# Reshaping a nanobody against a LAGLIDADG endonuclease domain

The target is a bacterial homing endonuclease LAGLIDADG domain-containing protein, possibly just one domain of it: MAIIRNAETIEAAKTLLRSYYERNGCIRFRQDQPEKGRLGGVELRFIVGNMNERREVSNALKVLSIPHGRVYRKQPTRRQWVVPLYTRVNIVRLLQLVQPENHENLLQRIQEIIKRKSKSESKLLDQN

The starting binder is a nanobody (VHH): QVQLVESGGGSVQAGGSLRLSCAASGRTSSIDWMAWFRQAPGKERENVAVIWWTSGNAYYAESVKGRFTISRDNAKNTVYLQMNSLKPEDTAVYYCAAIEIDDDDGTTAPVKLYWGQGTQVTVSS

Predicted structure:
């Protein structure tokens, strides 16, 4: 029997992720390294301290149909792991659905990265 | 199947407190989340709070943070919503919900949603 996701379960996932992000989430904007031909990128992180928290975040993202990257250890000496989002599409979707504090500013910064990367790709195609 | 029974609604003056209860019965071992929703007159139903069933970790809508607390009692299969510093805008029918997420495959997770009948909360100024 197929179960159809509904608006209420999506809203509950948004509540969980918004509260979790504001407590234990962050976005990392990497610096440009033009001498190495690298433009900076973006990573959204949910910092988790145990298996229950990992499952809570992963399941809520699954309800929103937002895949995450492989969970990794933040530091070898601490019980902290990262549930990451690496793609700009998934980060934008999370920010638009969950709308954490200051999401409009974060979206603007990501849009600027998208514009810079598009220009860089156009330059590469012209050289080839 | 899961059956949910809410209790604890009523009338209170602004600034007051109420405690809602939601007793779950039936196939409760498959529940992933319990949640409270509310629907005010003329408005769409909104999520108020979510609790992860196994860990007890709780998450809140911005409109109720600092005033409402969701909690559970494992022995009674019961979830509570403690509502403090109530305001007239908290007036609504409050619904308990149980959410089961099927993580069977690599596709979008199917979700089962169970509802209680709702309990009225009225906050007068």
């Amino acid at each position: 029997m197929a179960i159809i996701r509904n608006a209420e379960t999506i809203e509950a996932a948004k509540t969980l992720l918004r509260s979790y992000y504001e407590r234990n989430g962050c976005i990392r904007f990497r610096q440009d390294q033009p001498e190495k031909g690298r433009l900076g990128g973006v990573e959204l992180r949910f910092i988790v301290g145990n298996m229950n928290e990992r499952r809570e975040v992963s399941n809520a993202l699954k309800v929103l149909s937002i895949p995450h990257g492989r969970v990794y250890r933040k530091q070898p000496t601490r019980r902290q792991w990262v549930v990451p989002l690496y793609t700009r599409v998934n980060i934008v979707r999370l920010l638009q659905l969950v709308q954490p504090e200051n999401h409009e500013n974060l979206l603007q910064r990501i849009q600027e990265i998208i514009k810079r990367k598009s220009k860089s790709e156009s330059k590469l195609l012209d050289q080839n | 199947q899961v059956q949910l029974v809410e209790s604890g609604g009523g009338s209170v003056q602004a600034g007051g407190s109420l405690r809602l209860s939601c007793a779950a019965s039936g196939r409760t071992s498959s529940i992933d989340w319990m949640a409270w929703f509310r629907q005010a007159p003329g408005k769409e139903r909104e999520n108020v709070a979510v609790i992860w069933w196994t860990s007890g970790n709780a998450y809140y809508a911005e409109s109720v943070k600092g005033r409402f607390t969701i909690s559970r009692d494992n022995a009674k299969n019961t979830v509570y919503l403690q509502m403090n510093s109530l305001k007239p805008e908290d007036t609504a029918v409050y619904y308990c919900a149980a959410i089961e997420i099927d993580d069977d495959d690599g596709t979008t997770a199917p979700v089962k949603l169970y509802w209680g009948q709702g309990t009225q909360v009225t906050v007068s100024s």

The site comprises two helical stretches of the target, roughly E8 to R23 and N52 to V63, and its N-terminal loop. The nanobody meets it with all three CDRs and part of the framework. Numbering runs sequentially along each chain and follows no antibody scheme.

All structures and binding effects here come from computation, not experiment. Each variant is built on, and compared with, the baseline, meaning the best design so far.

## 1. V50P and Y59F

In a word, the prediction for V50P with Y59F is: worse. In the baseline's CDR2, V50 rests against target A12 and T15, while Y59 lies along target T15, L16, S19 and Y20 and hydrogen-bonds to E56. The variant cannot be placed reliably. Proline may distort the strand and phenylalanine lacks the bonding hydroxyl, so either could be responsible.

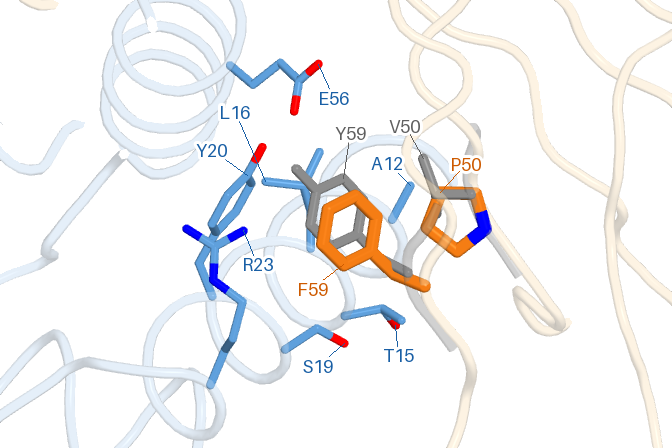
V50P and Y59F near target A12, T15, L16 and E56, with old side chains gray, new ones orange and target residues blue. These views use one predicted model apiece and draw its polar contacts as dashes; a bond that most other predictions lack is treated as absent in the text.

## 2. Y59W and L113P

With Y59W and L113P, predicted binding comes out weaker than for the baseline. Tryptophan puts a larger ring where tyrosine reaches target E56, and proline constrains the CDR3 backbone where L113 touches target T9. No dependable pose emerges, and the two effects cannot be separated.

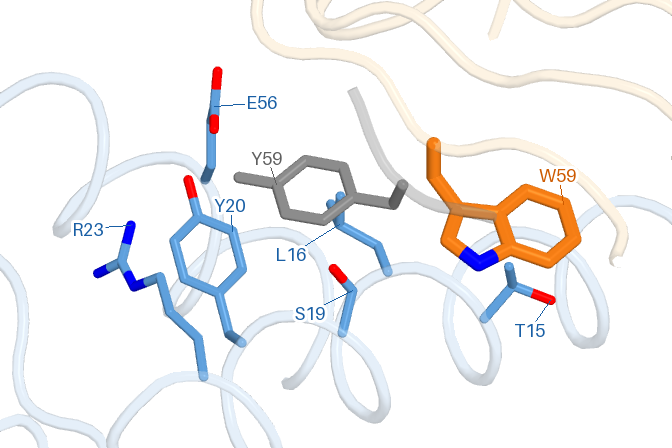
Y59W beside target T15, L16, S19, Y20 and E56.

## 3. L113I

One would expect the L113I variant to bind more weakly than the baseline. Isoleucine keeps the hydrophobic character of the leucine next to target T9 but branches closer to the backbone. The model settles on no clear binding mode, a response this modest contact does not readily explain.

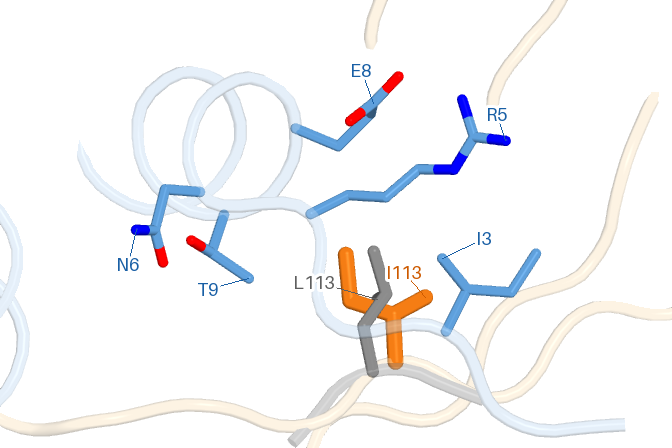
L113I with target N6, E8 and T9 nearby.

## 4. D32T

The prediction marks D32T as affinity-lowering. D32, in CDR1, has no persistent contact with the target, and the variant's placement is uncertain. An effect on loop shape is conceivable, but the contacts offer no explanation.

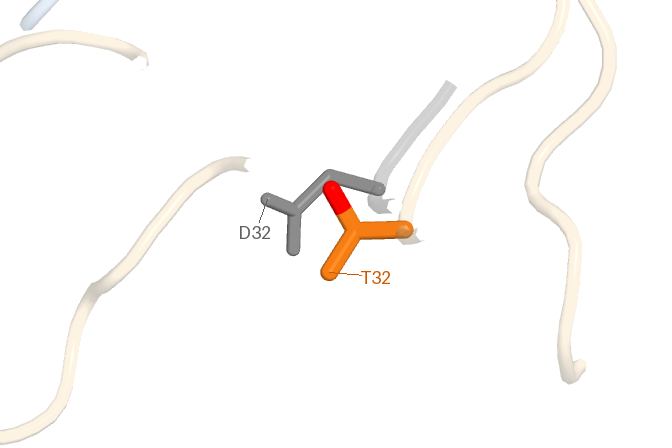
D32T, with no target residue close enough to be drawn.

## 5. V50K

For V50K, predicted affinity is compromised. The binder's valine fits against target A12 and T15, whereas the lysine variant yields no trustworthy complex. A long, charged side chain probably has neither room nor a compensating partner so close to the helix.

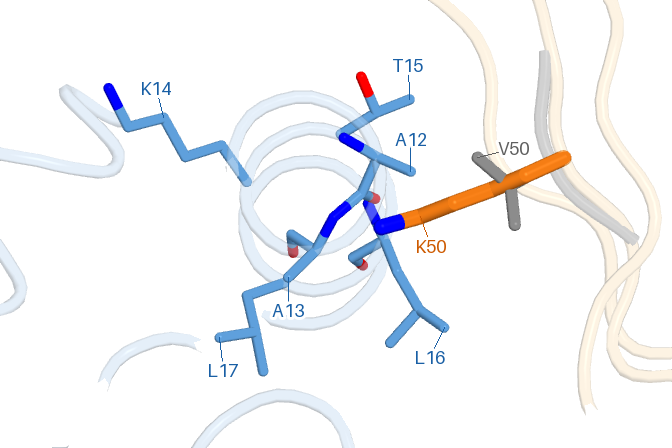
V50K, laid onto the earlier design's pose, beside target A12, T15 and L16.

## 6. V111S and K112E

Together, V111S and K112E are predicted to make a looser binder. In the baseline's CDR3, V111 leans on target T9 and K112 only grazes target I3. Serine offers less surface to pack and glutamate reverses a charge, but with the pose unresolved I cannot say which matters. The starting design remains the baseline.

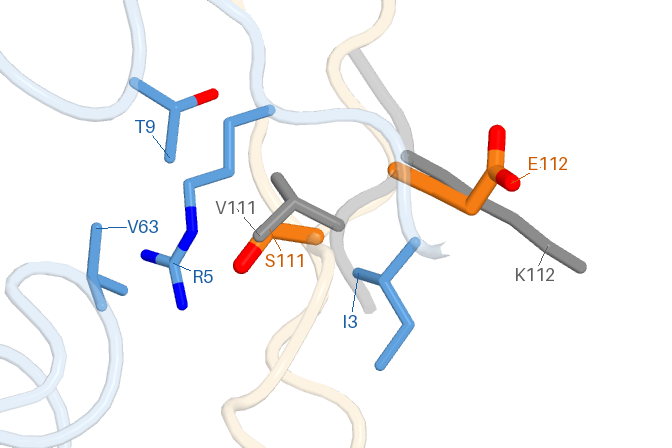
V111S and K112E near target I3, R5, T9 and V63.

## 7. W52T

My summary of the prediction for W52T would be: far better. The CDR2 tryptophan lies across target R55, E56 and N59. Threonine gives up that broad contact but sits against E56 and hydrogen-bonds to it. Elsewhere, binder D103 gains a backbone-mediated hydrogen bond to target K62, and binder V111 reaches target R5.

My reading is that a small hydroxyl-bearing side chain suits this acidic spot and lets the nanobody seat better overall. W52T is carried forward.

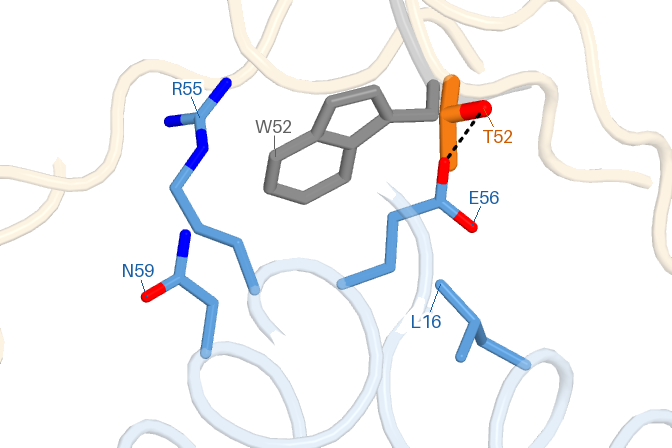
W52T facing target L16, R55, E56 and N59.

## 8. W33Y

With W33Y, computed binding falls far below the baseline's. W33, in CDR1, covers target A12, A13, L16 and A60, a nonpolar patch spanning both helices. The tyrosine variant has no convincing pose. Presumably the smaller ring fills the patch less well and brings a hydroxyl into hydrophobic surroundings.

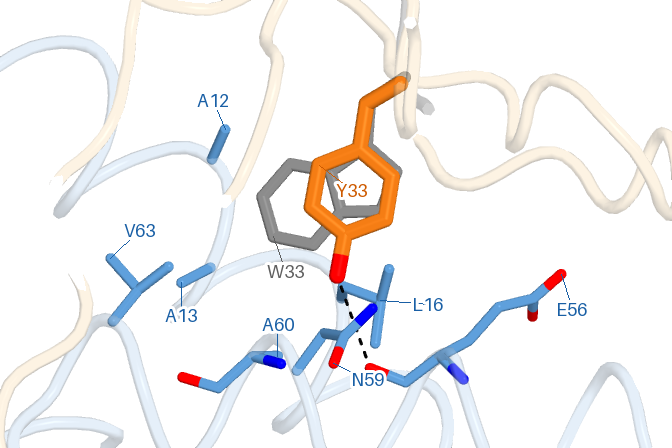
W33Y among target A12, A13, L16, A60 and V63.

## 9. S55L and V111M

The variant carrying S55L and V111M is expected to bind less tightly than the baseline. Leucine in CDR2 touches target N52 and E56 but forfeits the serine's hydrogen bond to E56. Methionine in CDR3 keeps contact with target R5 and T9 and extends to V63, but the valine's main-chain hydrogen bond with target I4 is gone.

Binder W33 also reaches target V63, while the binder loses its contacts from Y59 to target Y20, D103 to K62 and L113 to T9. The added nonpolar contact apparently does not repay these losses.

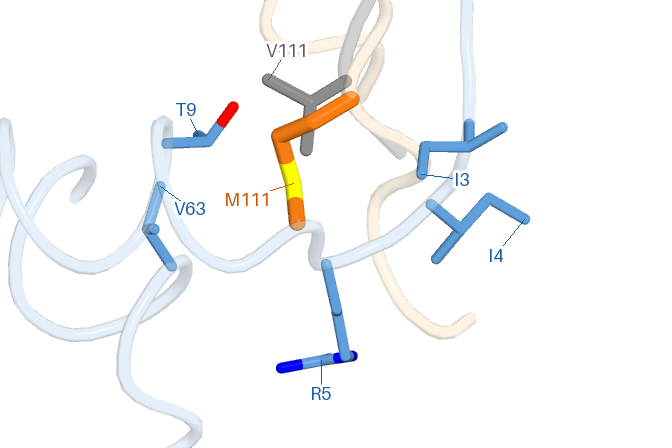
V111M near target I4, R5, T9 and V63.

## 10. T107P and V111T

The pair T107P and V111T is predicted to enhance affinity. In CDR3, T107 has no lasting target contact, and the proline only brushes target K62 and S65. Threonine at 111 keeps valine's branched shape against target T9 and adds a hydrogen bond to it, although the contacts with target I4 and R5 lapse.

Binder T108 now meets target S65, and binder A109 forms a main-chain hydrogen bond with target K62 as D103 loses its bond there. The proline may steady the loop, the new hydroxyl may help, or both. The two substitutions join the baseline.

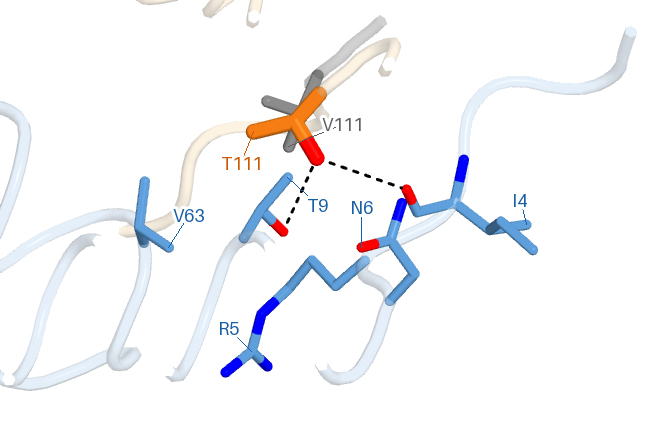
V111T beside target I4, R5, N6 and T9.

## 11. T54S and L113I

With T54S and L113I, the predicted affinity is improved. T54, in CDR2, makes no sustained contact, whereas serine engages target N52 through a backbone hydrogen bond. At binder position 113, leucine's packing against target N6 and T9 gives way to glancing contacts with N6, E8 and T9.

Binder N57 switches its hydrogen bond from target E56 to E53, and binder D32 comes near the like-charged E56. Binder S55 loses contact with target N52, and A109 its main-chain bond to target K62. Since L113I alone fares worse in the starting design, either the serine outweighs it or the altered background accommodates it. Both substitutions are kept.

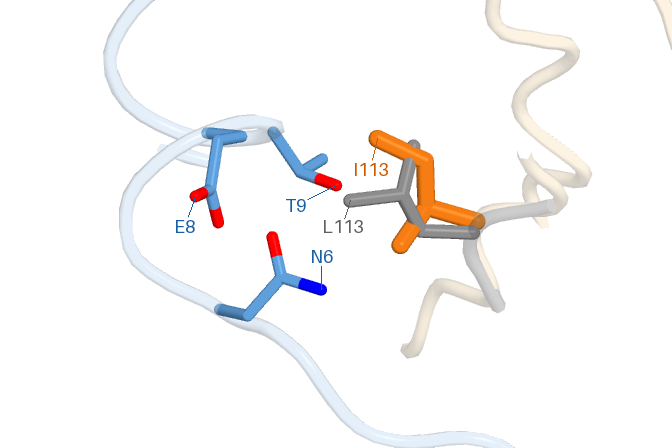
L113I next to target N6, E8 and T9.

## 12. D103A

D103A is expected to make the binder neither appreciably tighter nor looser. By now this CDR3 aspartate only skims target N59 and K62, and alanine retains a faint contact with N59. The carboxylate seems to contribute little despite the nearby lysine. The baseline keeps D103.

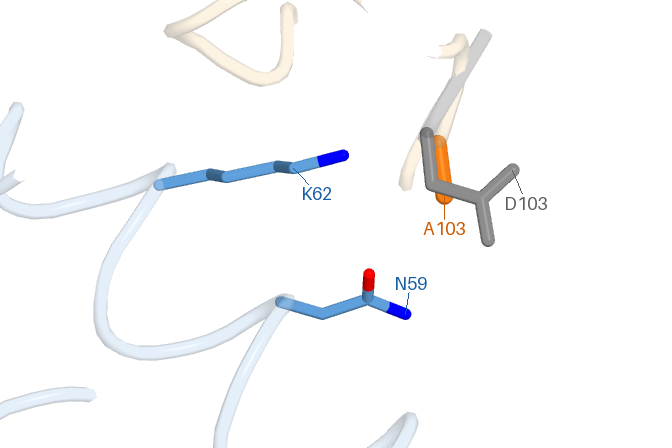
D103A near target N59 and K62.

## 13. N57D

N57D is, in short, predicted to be far worse. The CDR2 asparagine hydrogen-bonds to target E53, and the similarly sized aspartate puts a negative charge there instead. Replacing a donor with a repelling group is the probable cause.

Binder S54 also loses its bond to target N52. Binder S55 regains contact with target N52, A109 recovers its bond to target K62, and D32 is no longer close to target E56, but evidently none of this compensates.

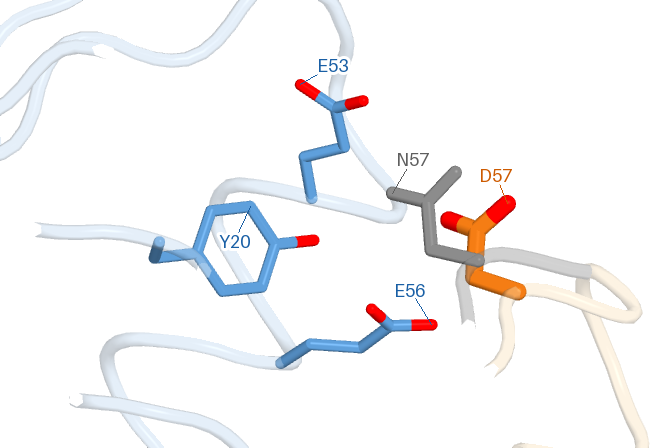
N57D beside target Y20, E53 and E56.

## 14. W33L and T108E

With W33L and T108E, modelled binding is much weaker than for the baseline, and no well-defined complex is found. Leucine is hydrophobic but offers far less surface than the indole to target A12, A13, L16 and A60. T108, in CDR3, only lightly touches target R5 and K62. Given the W33Y result, I suspect the loss of tryptophan, though the glutamate may contribute.

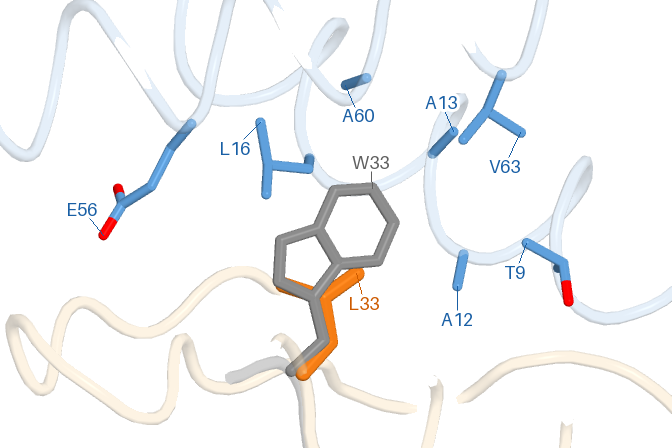
W33L among target A12, A13, L16, A60 and V63.

## 15. S54T and A109V

One would expect the variant with S54T and A109V to bind about as tightly as the baseline. Restoring threonine in CDR2 trades the backbone hydrogen bond to target N52 for slight contacts with N52 and E56. Valine in CDR3 keeps alanine's contact with target K62 and adds V63. The effects may cancel, or both may be small. Neither substitution is adopted.

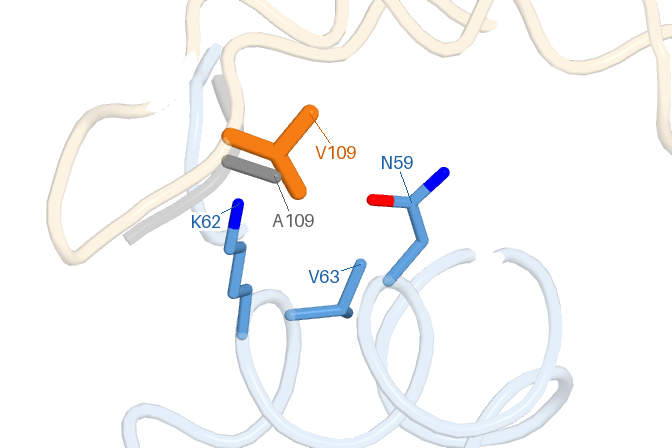
A109V beside target N59, K62 and V63.

## The best design

The best design is variant 11, which carries W52T, T54S, T107P, V111T and L113I. It has a confidently modelled interface and is predicted to bind far better than the starting nanobody.

Its sequence is: QVQLVESGGGSVQAGGSLRLSCAASGRTSSIDWMAWFRQAPGKERENVAVITWSSGNAYYAESVKGRFTISRDNAKNTVYLQMNSLKPEDTAVYYCAAIEIDDDDGPTAPTKIYWGQGTQVTVSS

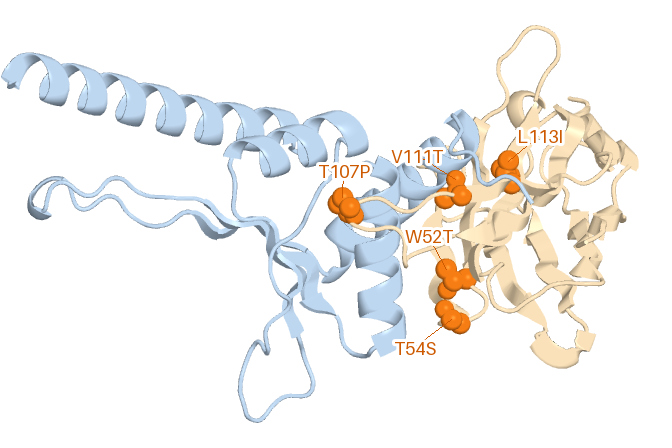
The whole final complex, with the target pale blue, the binder pale orange and side chains that differ from the start as orange spheres.

## What this target wants

The predictions favor a hydrophobic center, with binder W33 over target A12, A13, L16 and A60 and a compact V50 against target A12 and T15. Tyrosine at 33 and lysine at 50 are each disfavored. Binder Y59 links the first helix to target E56 and seems worth keeping, although it is only ever changed alongside a proline substitution.

Toward target N52, E53 and E56, the models prefer small, neutral hydrogen-bonding residues in CDR2: T52, S54, S55 and N57. The clearest things to avoid are tryptophan's bulk at 52 and a negative charge at 57.

In CDR3, the favored combination is P107 with a small, branched T111, which in the final model lies against target T9 and hydrogen-bonds to the backbone of target I4. Variants with serine or methionine at 111 fare worse, though each has a second substitution. Position 103 tolerates alanine, and the case for I113 is uncertain.

The framework supplies further contacts, all untested here: F37 and W115 against target E8, N47 hydrogen-bonded to target E11 and T15, and K65 in a salt bridge with target E22. I would preserve these, with the hydrophobic center and polar CDR2 edge that the predictions favor.